Side chains at the interface between a minibinder and SoxY

The target is the sulfur oxidation protein SoxY from Gammaproteobacteria: MKFSRRKFFTTIGKGAACLAVLSSLPSVVWAKWNNTAFTATDLATAIEAKYPGLAIEDSDKVSLKAPAIAENGAVVPVSVKSDLDNISSISLFVVKNPSPLISTFNLSEHSVADVSIRIRMGTTSEVIALVEADGKLYRATSTVKVTIGGCGG

The starting design is a minibinder of 63 residues: VIDIEEQPDIDDPFGFIPEELKLNLTEPNPEIIIKGPRRVARRLRRVLRRRYGDRVRIILKEV

Computed backbone of the complex, before any changes:
């Protein structure tokens, strides 16, 4: 009983070191998170890992609104709108960030008319929205000049 | 179900902040399940409560 801190530490430290280390990512992020896509360091690899084999089309059916110049890269406002039917996901990429894939919204029971978020950009870059609908990707691109890089990155 | 994926770790400098989410609701009082990292899921709940109030019931499934 005097070493309850060891049991507490071991439990918080993910149990047995061998098994806990090998499985720690799956229990927190692995099953729901595509770590290959989110850790990829170039755009093409991130897209292929997230959307293997899907065709991509530039489309005016996806509207990406972002400022031409962002003075603070830590808080860049971005809006994605689409009237496409059967949207299953929306992903945002910042090409020049260390890991281009910023976020994915996966949708299963309600369609999304509009997503507005603030993102962090390390430097001037293209911002890309990919909207997945009916097994195809629809792309919109905007270039955002960043004066002060976000998060000191 | 709205399943949110972002870059890992709570101090990710390249994460995002939800500001608005407009849904095409198919029911008068739907139950909306938000899956995702704690920071983003709680922020999105606040965003949806601001927009829809008591019309929606929100369940968080934090990962």
């Amino acid at each position: 009983m005097k070493f309850s801190r060891r049991k507490f530490f071991t439990t918080i430290g993910k149990g047995a070191a061998c098994l806990a280390v090998l499985s720690s990512l799956p229990s927190v992020v692995w099953a729901k998170w595509n770590n290959t896509a989110f850790t990829a360091t170039d755009l093409a690899t991130a897209i292929e890992a997230k959307y293997p084999g899907l065709a991509i089309e530039d489309s005016d059916k996806v509207s990406l609104k972002a400022p031409a110049i962002a003075e603070n890269g830590a808080v860049v406002p971005v809006s994605v709108k689409s009237d496409l039917d059967n949207i299953s996901s929306i992903s945002l990429f910042v090409v020049k960030n260390p890991s281009p894939l910023i976020s994915t919204f996966n949708l299963s029971e309600h369609s999304v008319a509009d997503v507005s978020i603030r993102i962090r950009m390390g430097t001037t870059s293209e911002v890309i929205a990919l909207v997945e609908a009916d097994g195809k990707l629809y792309r919109a691109t905007s270039t955002v000049k960043v004066t002060i890089g976000g998060c000191g990155g | 179900v709205i399943d949110i994926e972002e870059q890992p770790d709570i101090d990710d400098p390249f994460g995002f902040i939800p500001e608005e989410l407009k849904l095409n609701l198919t029911e008068p009082n739907p139950e909306i399940i938000i899956k995702g990292p704690r920071r983003v899921a709680r922020r999105l709940r606040r965003v949806l409560r601001r927009r829809y109030g008591d019309r929606v019931r929100i369940i968080l499934k934090e990962v």

The site consists of target strands and their flanking loops and helices. The binder's first strand pairs with the target backbone at Thr104 and Asn106, and binder Glu5 forms a salt bridge with target Lys50. The binder loop that follows passes over target Trp33 and Phe38, then sets its own Phe14 and Phe16 against the target surface.

All structures and binding changes here come from computational prediction, with no laboratory measurement. Each candidate is compared with the parent, the best design so far.

T26Y is expected to weaken the complex with the target. Binder Thr26 lies in a loop that only grazes target Glu109 and His110. The tyrosine variant cannot be placed reliably on the target, so contacts do not explain the loss. The parent keeps threonine.

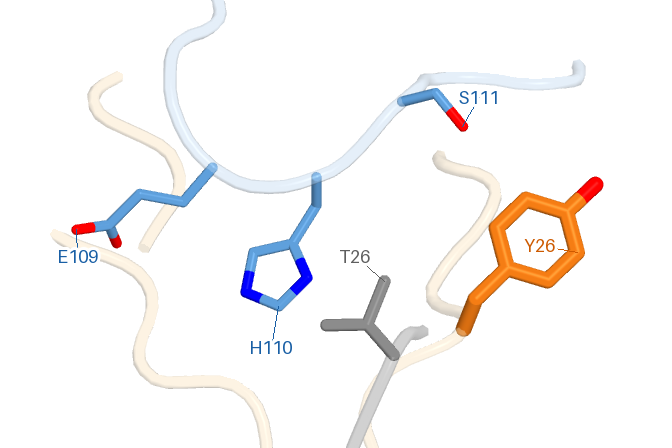
T26Y is laid onto the parent's pose, with the old side chain gray, the new one orange, and target Glu109, His110 and Ser111 blue. Each close-up shows one of several predicted models, with close polar atoms joined by dashes; the text counts only contacts that most of the models share.

If I17W is engineered into the binder, the target is predicted to find it much the same partner. Binder Ile17, in a loop, only brushes target Arg118 and Arg120. Tryptophan rests against both and against Val75, and hydrogen bonds to the target backbone at Ala74 and Arg118. Added contacts need not mean a better design, and isoleucine stays.

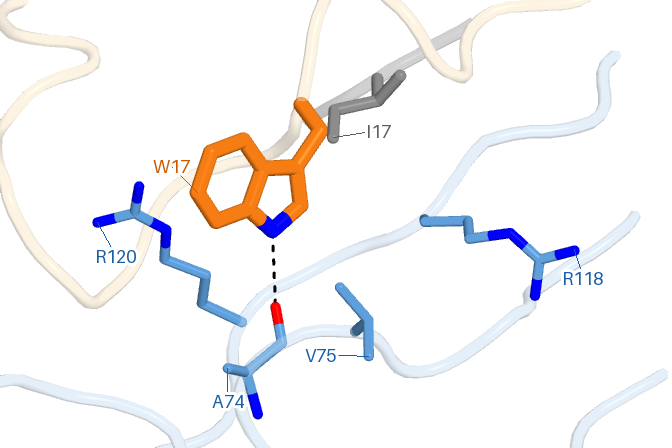
I17W is shown with target Ala74, Val75, Arg118 and Arg120.

The prediction for Q7P/K35R is an improvement. Binder Pro7 stays against target Phe38 but gives up the glutamine's hydrogen bonds to the backbone of target Ser99 and Leu101. On the binder's third strand, Arg35 reaches target Lys32 and Trp33, where lysine had no lasting contact. Binder Ile17 also gains target Val75, while Phe16 loses target Ile117. A stiffer loop or the arginine's reach could be responsible, and the pair passes into the new parent together.

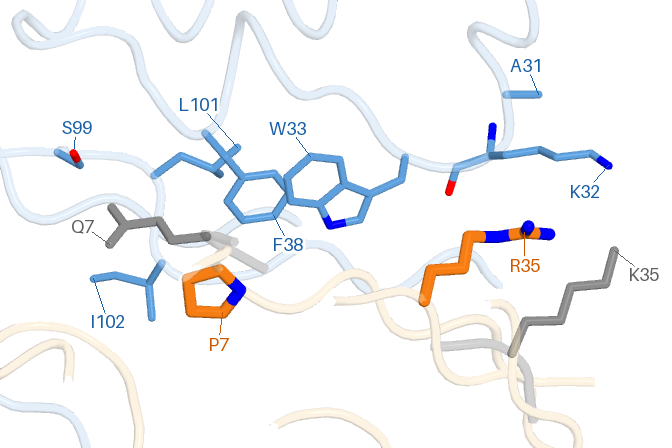
Q7P/K35R is shown with target residues including Lys32, Trp33, Phe38, Ser99 and Leu101.

Given E6P, the candidate is expected to surpass the parent in binding. Either residue at this loop position hydrogen bonds to target Trp33 through its backbone, and binder Pro37 now also meets that tryptophan. Proline restricts backbone rotation, so it may hold the loop in a shape suited to the site. E6P is carried forward.

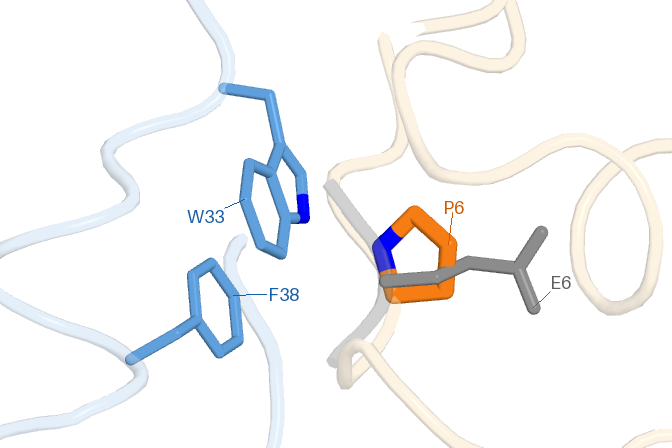
E6P is shown with target Trp33 and Phe38.

Note that E20N is expected to leave the complex about as stable as before. Binder Glu20, in a loop, lies against target Arg118 and forms a salt bridge with it. Asparagine keeps the packing without the charge, which suggests that this bridge contributes little. The parent is unchanged.

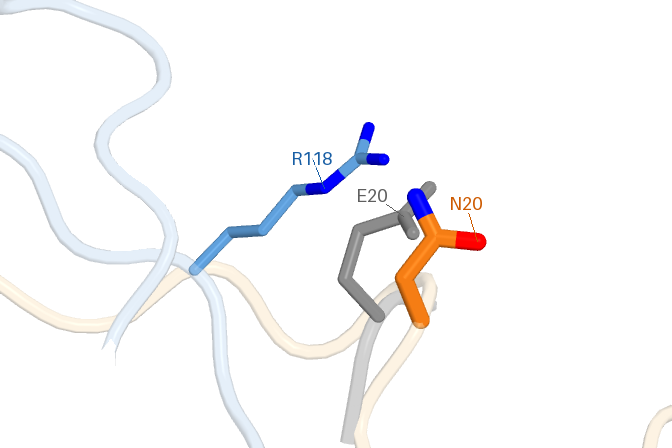
E20N is shown with target Arg118.

With L21V, the target is predicted to find the binder an equivalent partner. Leucine and valine at this loop position both nestle against target Phe105 and Ile117. The smaller hydrophobic side chain apparently covers the patch well enough, but it brings no advantage and is not kept.

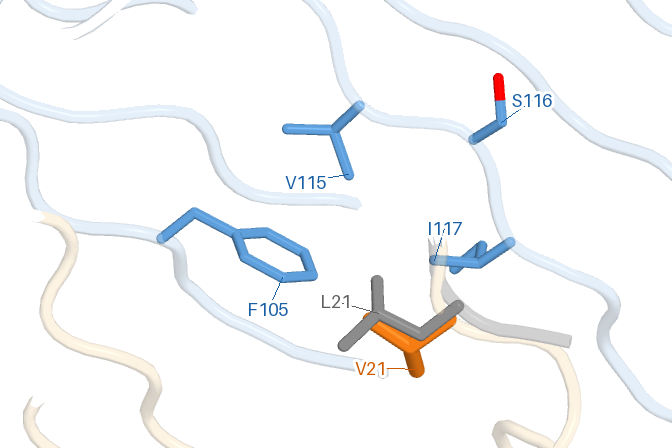
L21V is shown with target Phe105, Val115, Ser116 and Ile117.

For I4S/E5W, the computed result is a large setback. In the parent's first strand, Ile4 sits against target Phe105. Binder Glu5 touches target Trp33, Phe38 and Thr104, pairs with Lys50 and hydrogen bonds to Asn106. The variant has no trustworthy pose. Removing a hydrophobic contact and a charge pair together plausibly unseats the strand, though the blame cannot be divided. Both mutations are dropped.

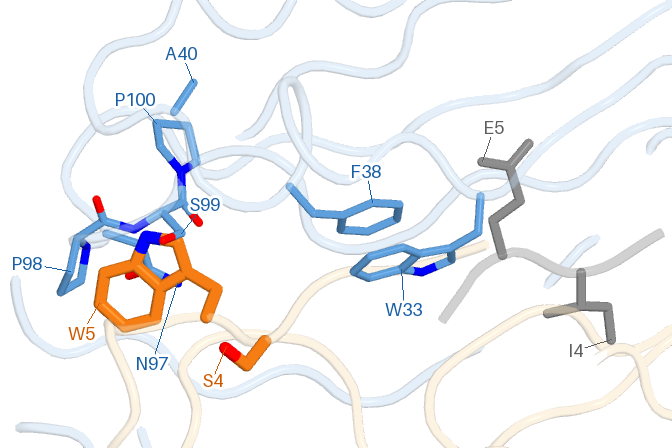
I4S/E5W is laid onto the parent's pose, with target residues including Trp33, Phe38, Asn97 and Pro98.

Given E5V, the candidate is expected to fall short of the parent in binding. Valine preserves the strand pairing and the packing with target Trp33, Phe38 and Thr104. It cannot form the salt bridge to Lys50 or the side-chain hydrogen bond to Asn106. This single mutation suggests that the carboxylate itself matters, and binder Glu5 stays.

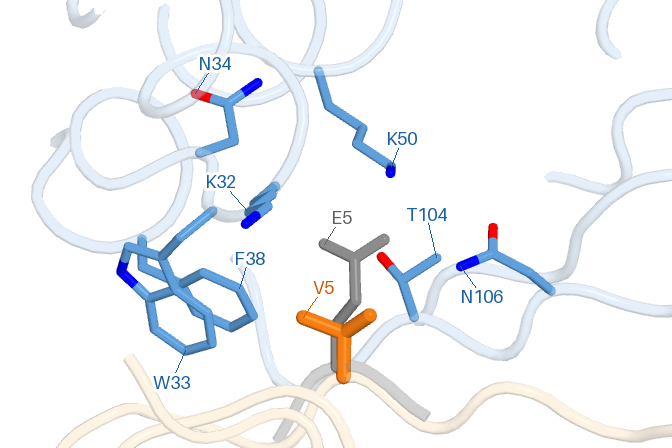
E5V is shown with target residues including Trp33, Phe38, Lys50, Thr104 and Asn106.

P8F is expected to weaken the complex. Binder Pro8 touches both target Trp33 and Phe38, whereas phenylalanine reaches only Trp33. The compact proline ring seems to fit this aromatic pair better, and it may also shape the loop. The parent retains it.

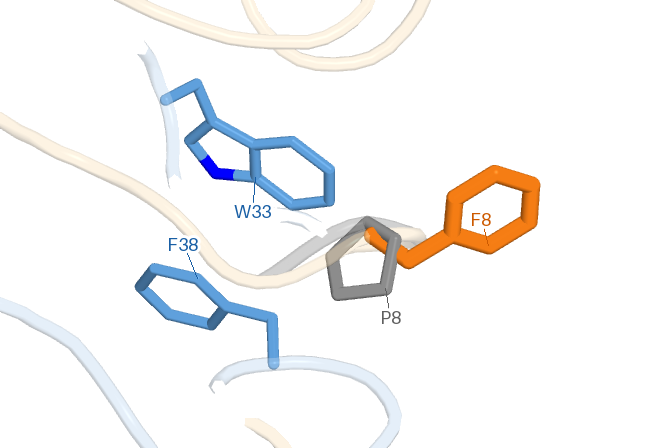
P8F is shown with target Trp33 and Phe38.

If D12G is built in, the target is predicted to find the binder a tighter partner. Binder Asp12 hardly meets target Arg120, but glycine makes a backbone hydrogen bond to it. Binder Ile2 also gains target Phe105, and Phe16 regains target Ile117, although Phe14 loses target Met121. Glycine allows backbone angles that other residues disfavor, which may let the loop settle closer. This candidate becomes the parent.

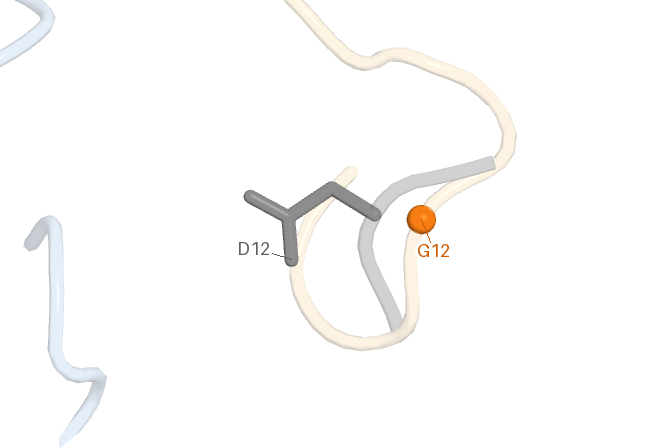
D12G is shown with no target residue near enough to be drawn.

E5Y/P37F amounts to a predicted setback. Binder Tyr5 keeps the strand pairing and adds hydrogen bonds to the backbone of target Trp30 and Ala31, but loses the salt bridge to Lys50. Binder Phe37 lies against target Trp33 as the loop proline did, while Arg35 loses target Lys32 and Trp33. The missing charge agrees with the E5V result, though P37F may contribute. Neither is kept.

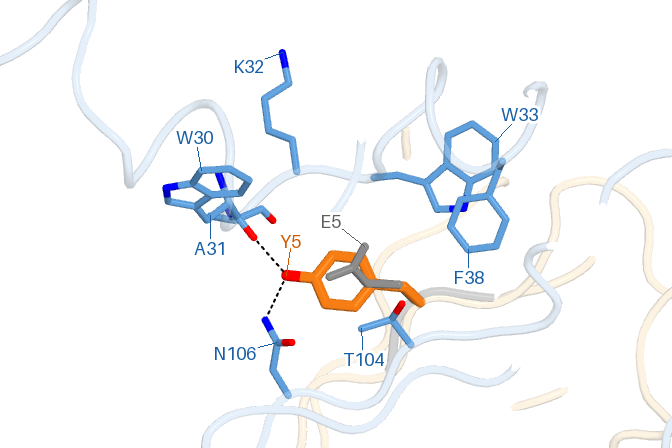
E5Y is shown with target residues including Trp30, Ala31, Trp33, Phe38 and Asn106.

Given K22I, the candidate is expected to roughly equal the parent in binding. Position 22, on the binder's second strand, pairs backbone to backbone with target Ser116. Isoleucine makes the same bond, which probably explains the tolerance. Lysine remains.

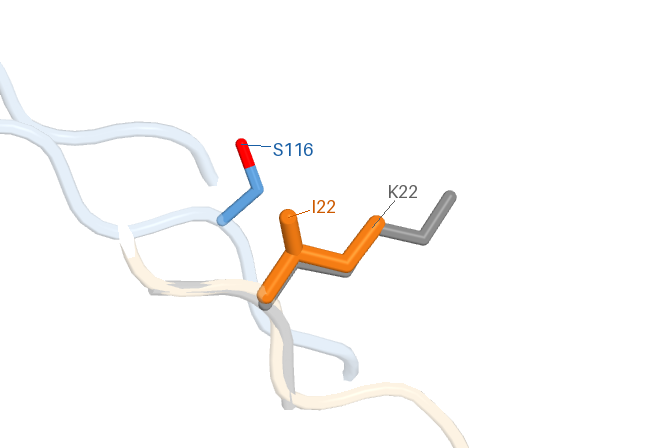
K22I is shown with target Ser116.

N24L is expected to leave the strength of the complex essentially unchanged. Binder Asn24, also on the second strand, contacts target Val112 and Asp114. Leucine keeps that packing and the backbone pairing with Asp114 but loses the side-chain hydrogen bond, which therefore looks dispensable. The parent stands.

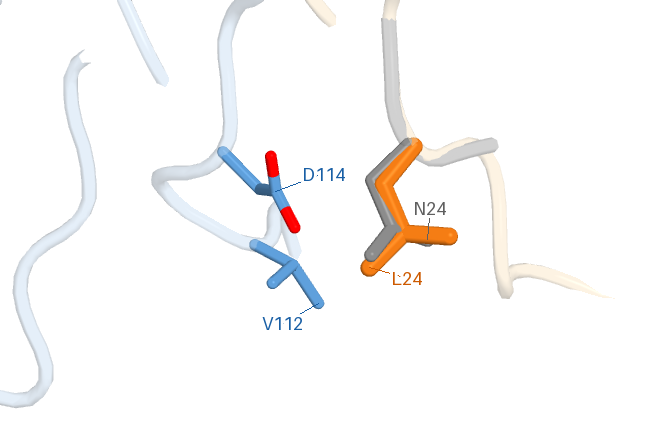
N24L is shown with target Val112 and Asp114.

If P6Y/N24H is introduced, the target is predicted to find the binder a looser partner. Tyr6 and His24 reproduce the contacts of the residues they replace, so the local picture gives no reason. Elsewhere, binder Ile2 loses target Phe105, and Glu5 loses a backbone hydrogen bond to target Ser103. A loss of proline's rigidity would fit the E6P result, but histidine may play a part. The pair is discarded.

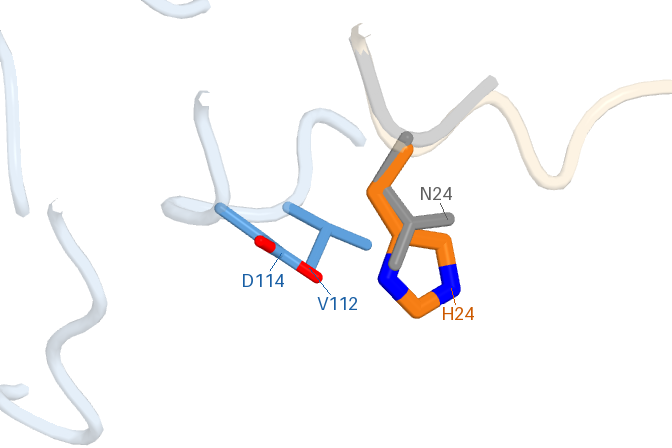
N24H is shown with target Val112 and Asp114.

For L21S, the modelled outcome is a setback. Serine still touches target Ile117 but no longer Phe105, and binder Ile2 and Leu23 lose target Phe105 and Val115, respectively. Since valine is tolerated, position 21 appears to need enough nonpolar surface to span the patch. Leucine stays.

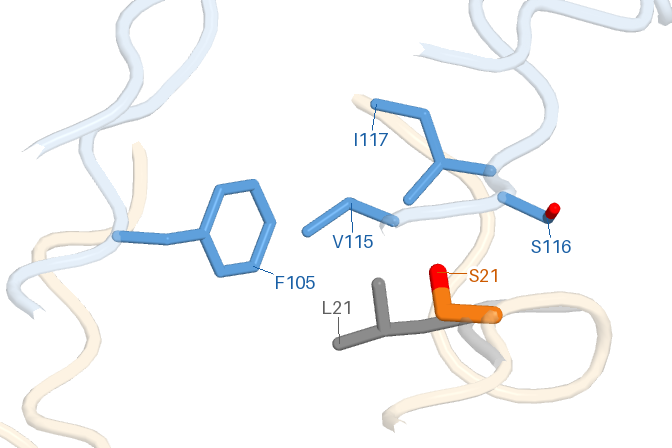
L21S is shown with target Phe105, Val115, Ser116 and Ile117.

Given K22T, the candidate is expected to bind about as well as the parent. Threonine maintains the backbone bond to target Ser116. Charged, nonpolar and small polar residues thus fare alike here, suggesting that the main chain does the work. The mutation is not adopted.

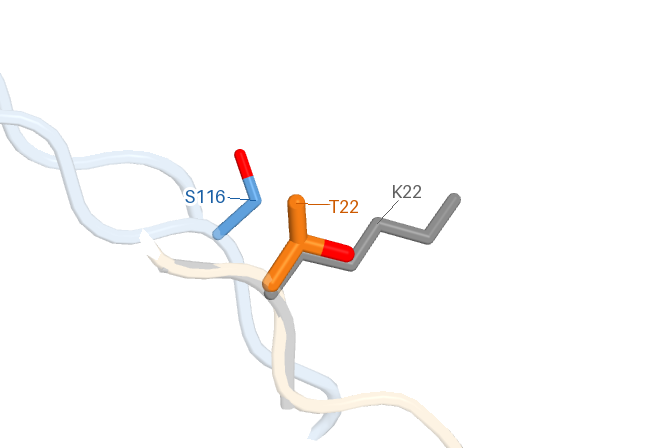
K22T is shown with target Ser116.

D3E/T26N is expected to strengthen the complex. On the binder's first strand, Glu3 keeps the backbone pairing with target Asn106 and trades the aspartate's other contacts there for a side-chain hydrogen bond. Binder Asn26 only skims target Val112, against which threonine rested. Glutamate's extra length may help, but neither mutation is tested alone. Both are carried forward.

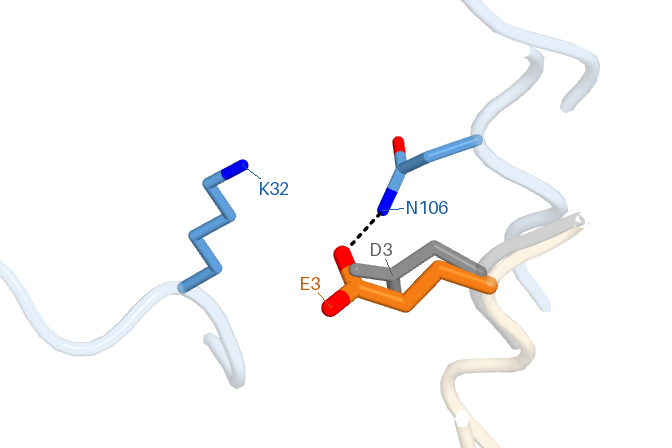
D3E is shown with target Lys32 and Asn106.

The best design overall carries D3E/E6P/Q7P/D12G/T26N/K35R. Its interface is modelled with confidence, and it is predicted to bind far better than the start.

Its sequence is: VIEIEPPPDIDGPFGFIPEELKLNLNEPNPEIIIRGPRRVARRLRRVLRRRYGDRVRIILKEV

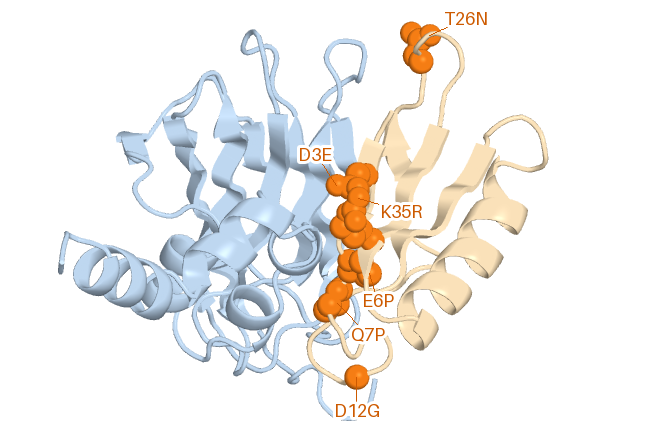
The final complex shows the target in pale blue and the binder in pale orange, with side chains that differ from the start as orange spheres.

The predictions favor a binder that pairs one strand with target Thr104 and Asn106 and another with target Asp114 and Ser116. They favor glutamate at binder position 5, facing target Lys50, and leucine or valine at 21, over target Phe105 and Ile117. Binder Ile2, Ile4, Phe14, Phe16 and Leu23 supply further hydrophobic contacts, though none is varied alone.

In the loop beside target Trp33 and Phe38, the predictions favor proline at binder positions 6 and 8, and farther along, glycine at 12 near target Arg120. Pro7 with Arg35, and Glu3 with Asn26, are supported only as pairs. Binder positions 17, 20, 22 and 24 tolerate the single mutations tried, without predicted gain. The changes to avoid are a nonpolar or aromatic residue at 5, serine at 21, phenylalanine at 8 and tyrosine at 26.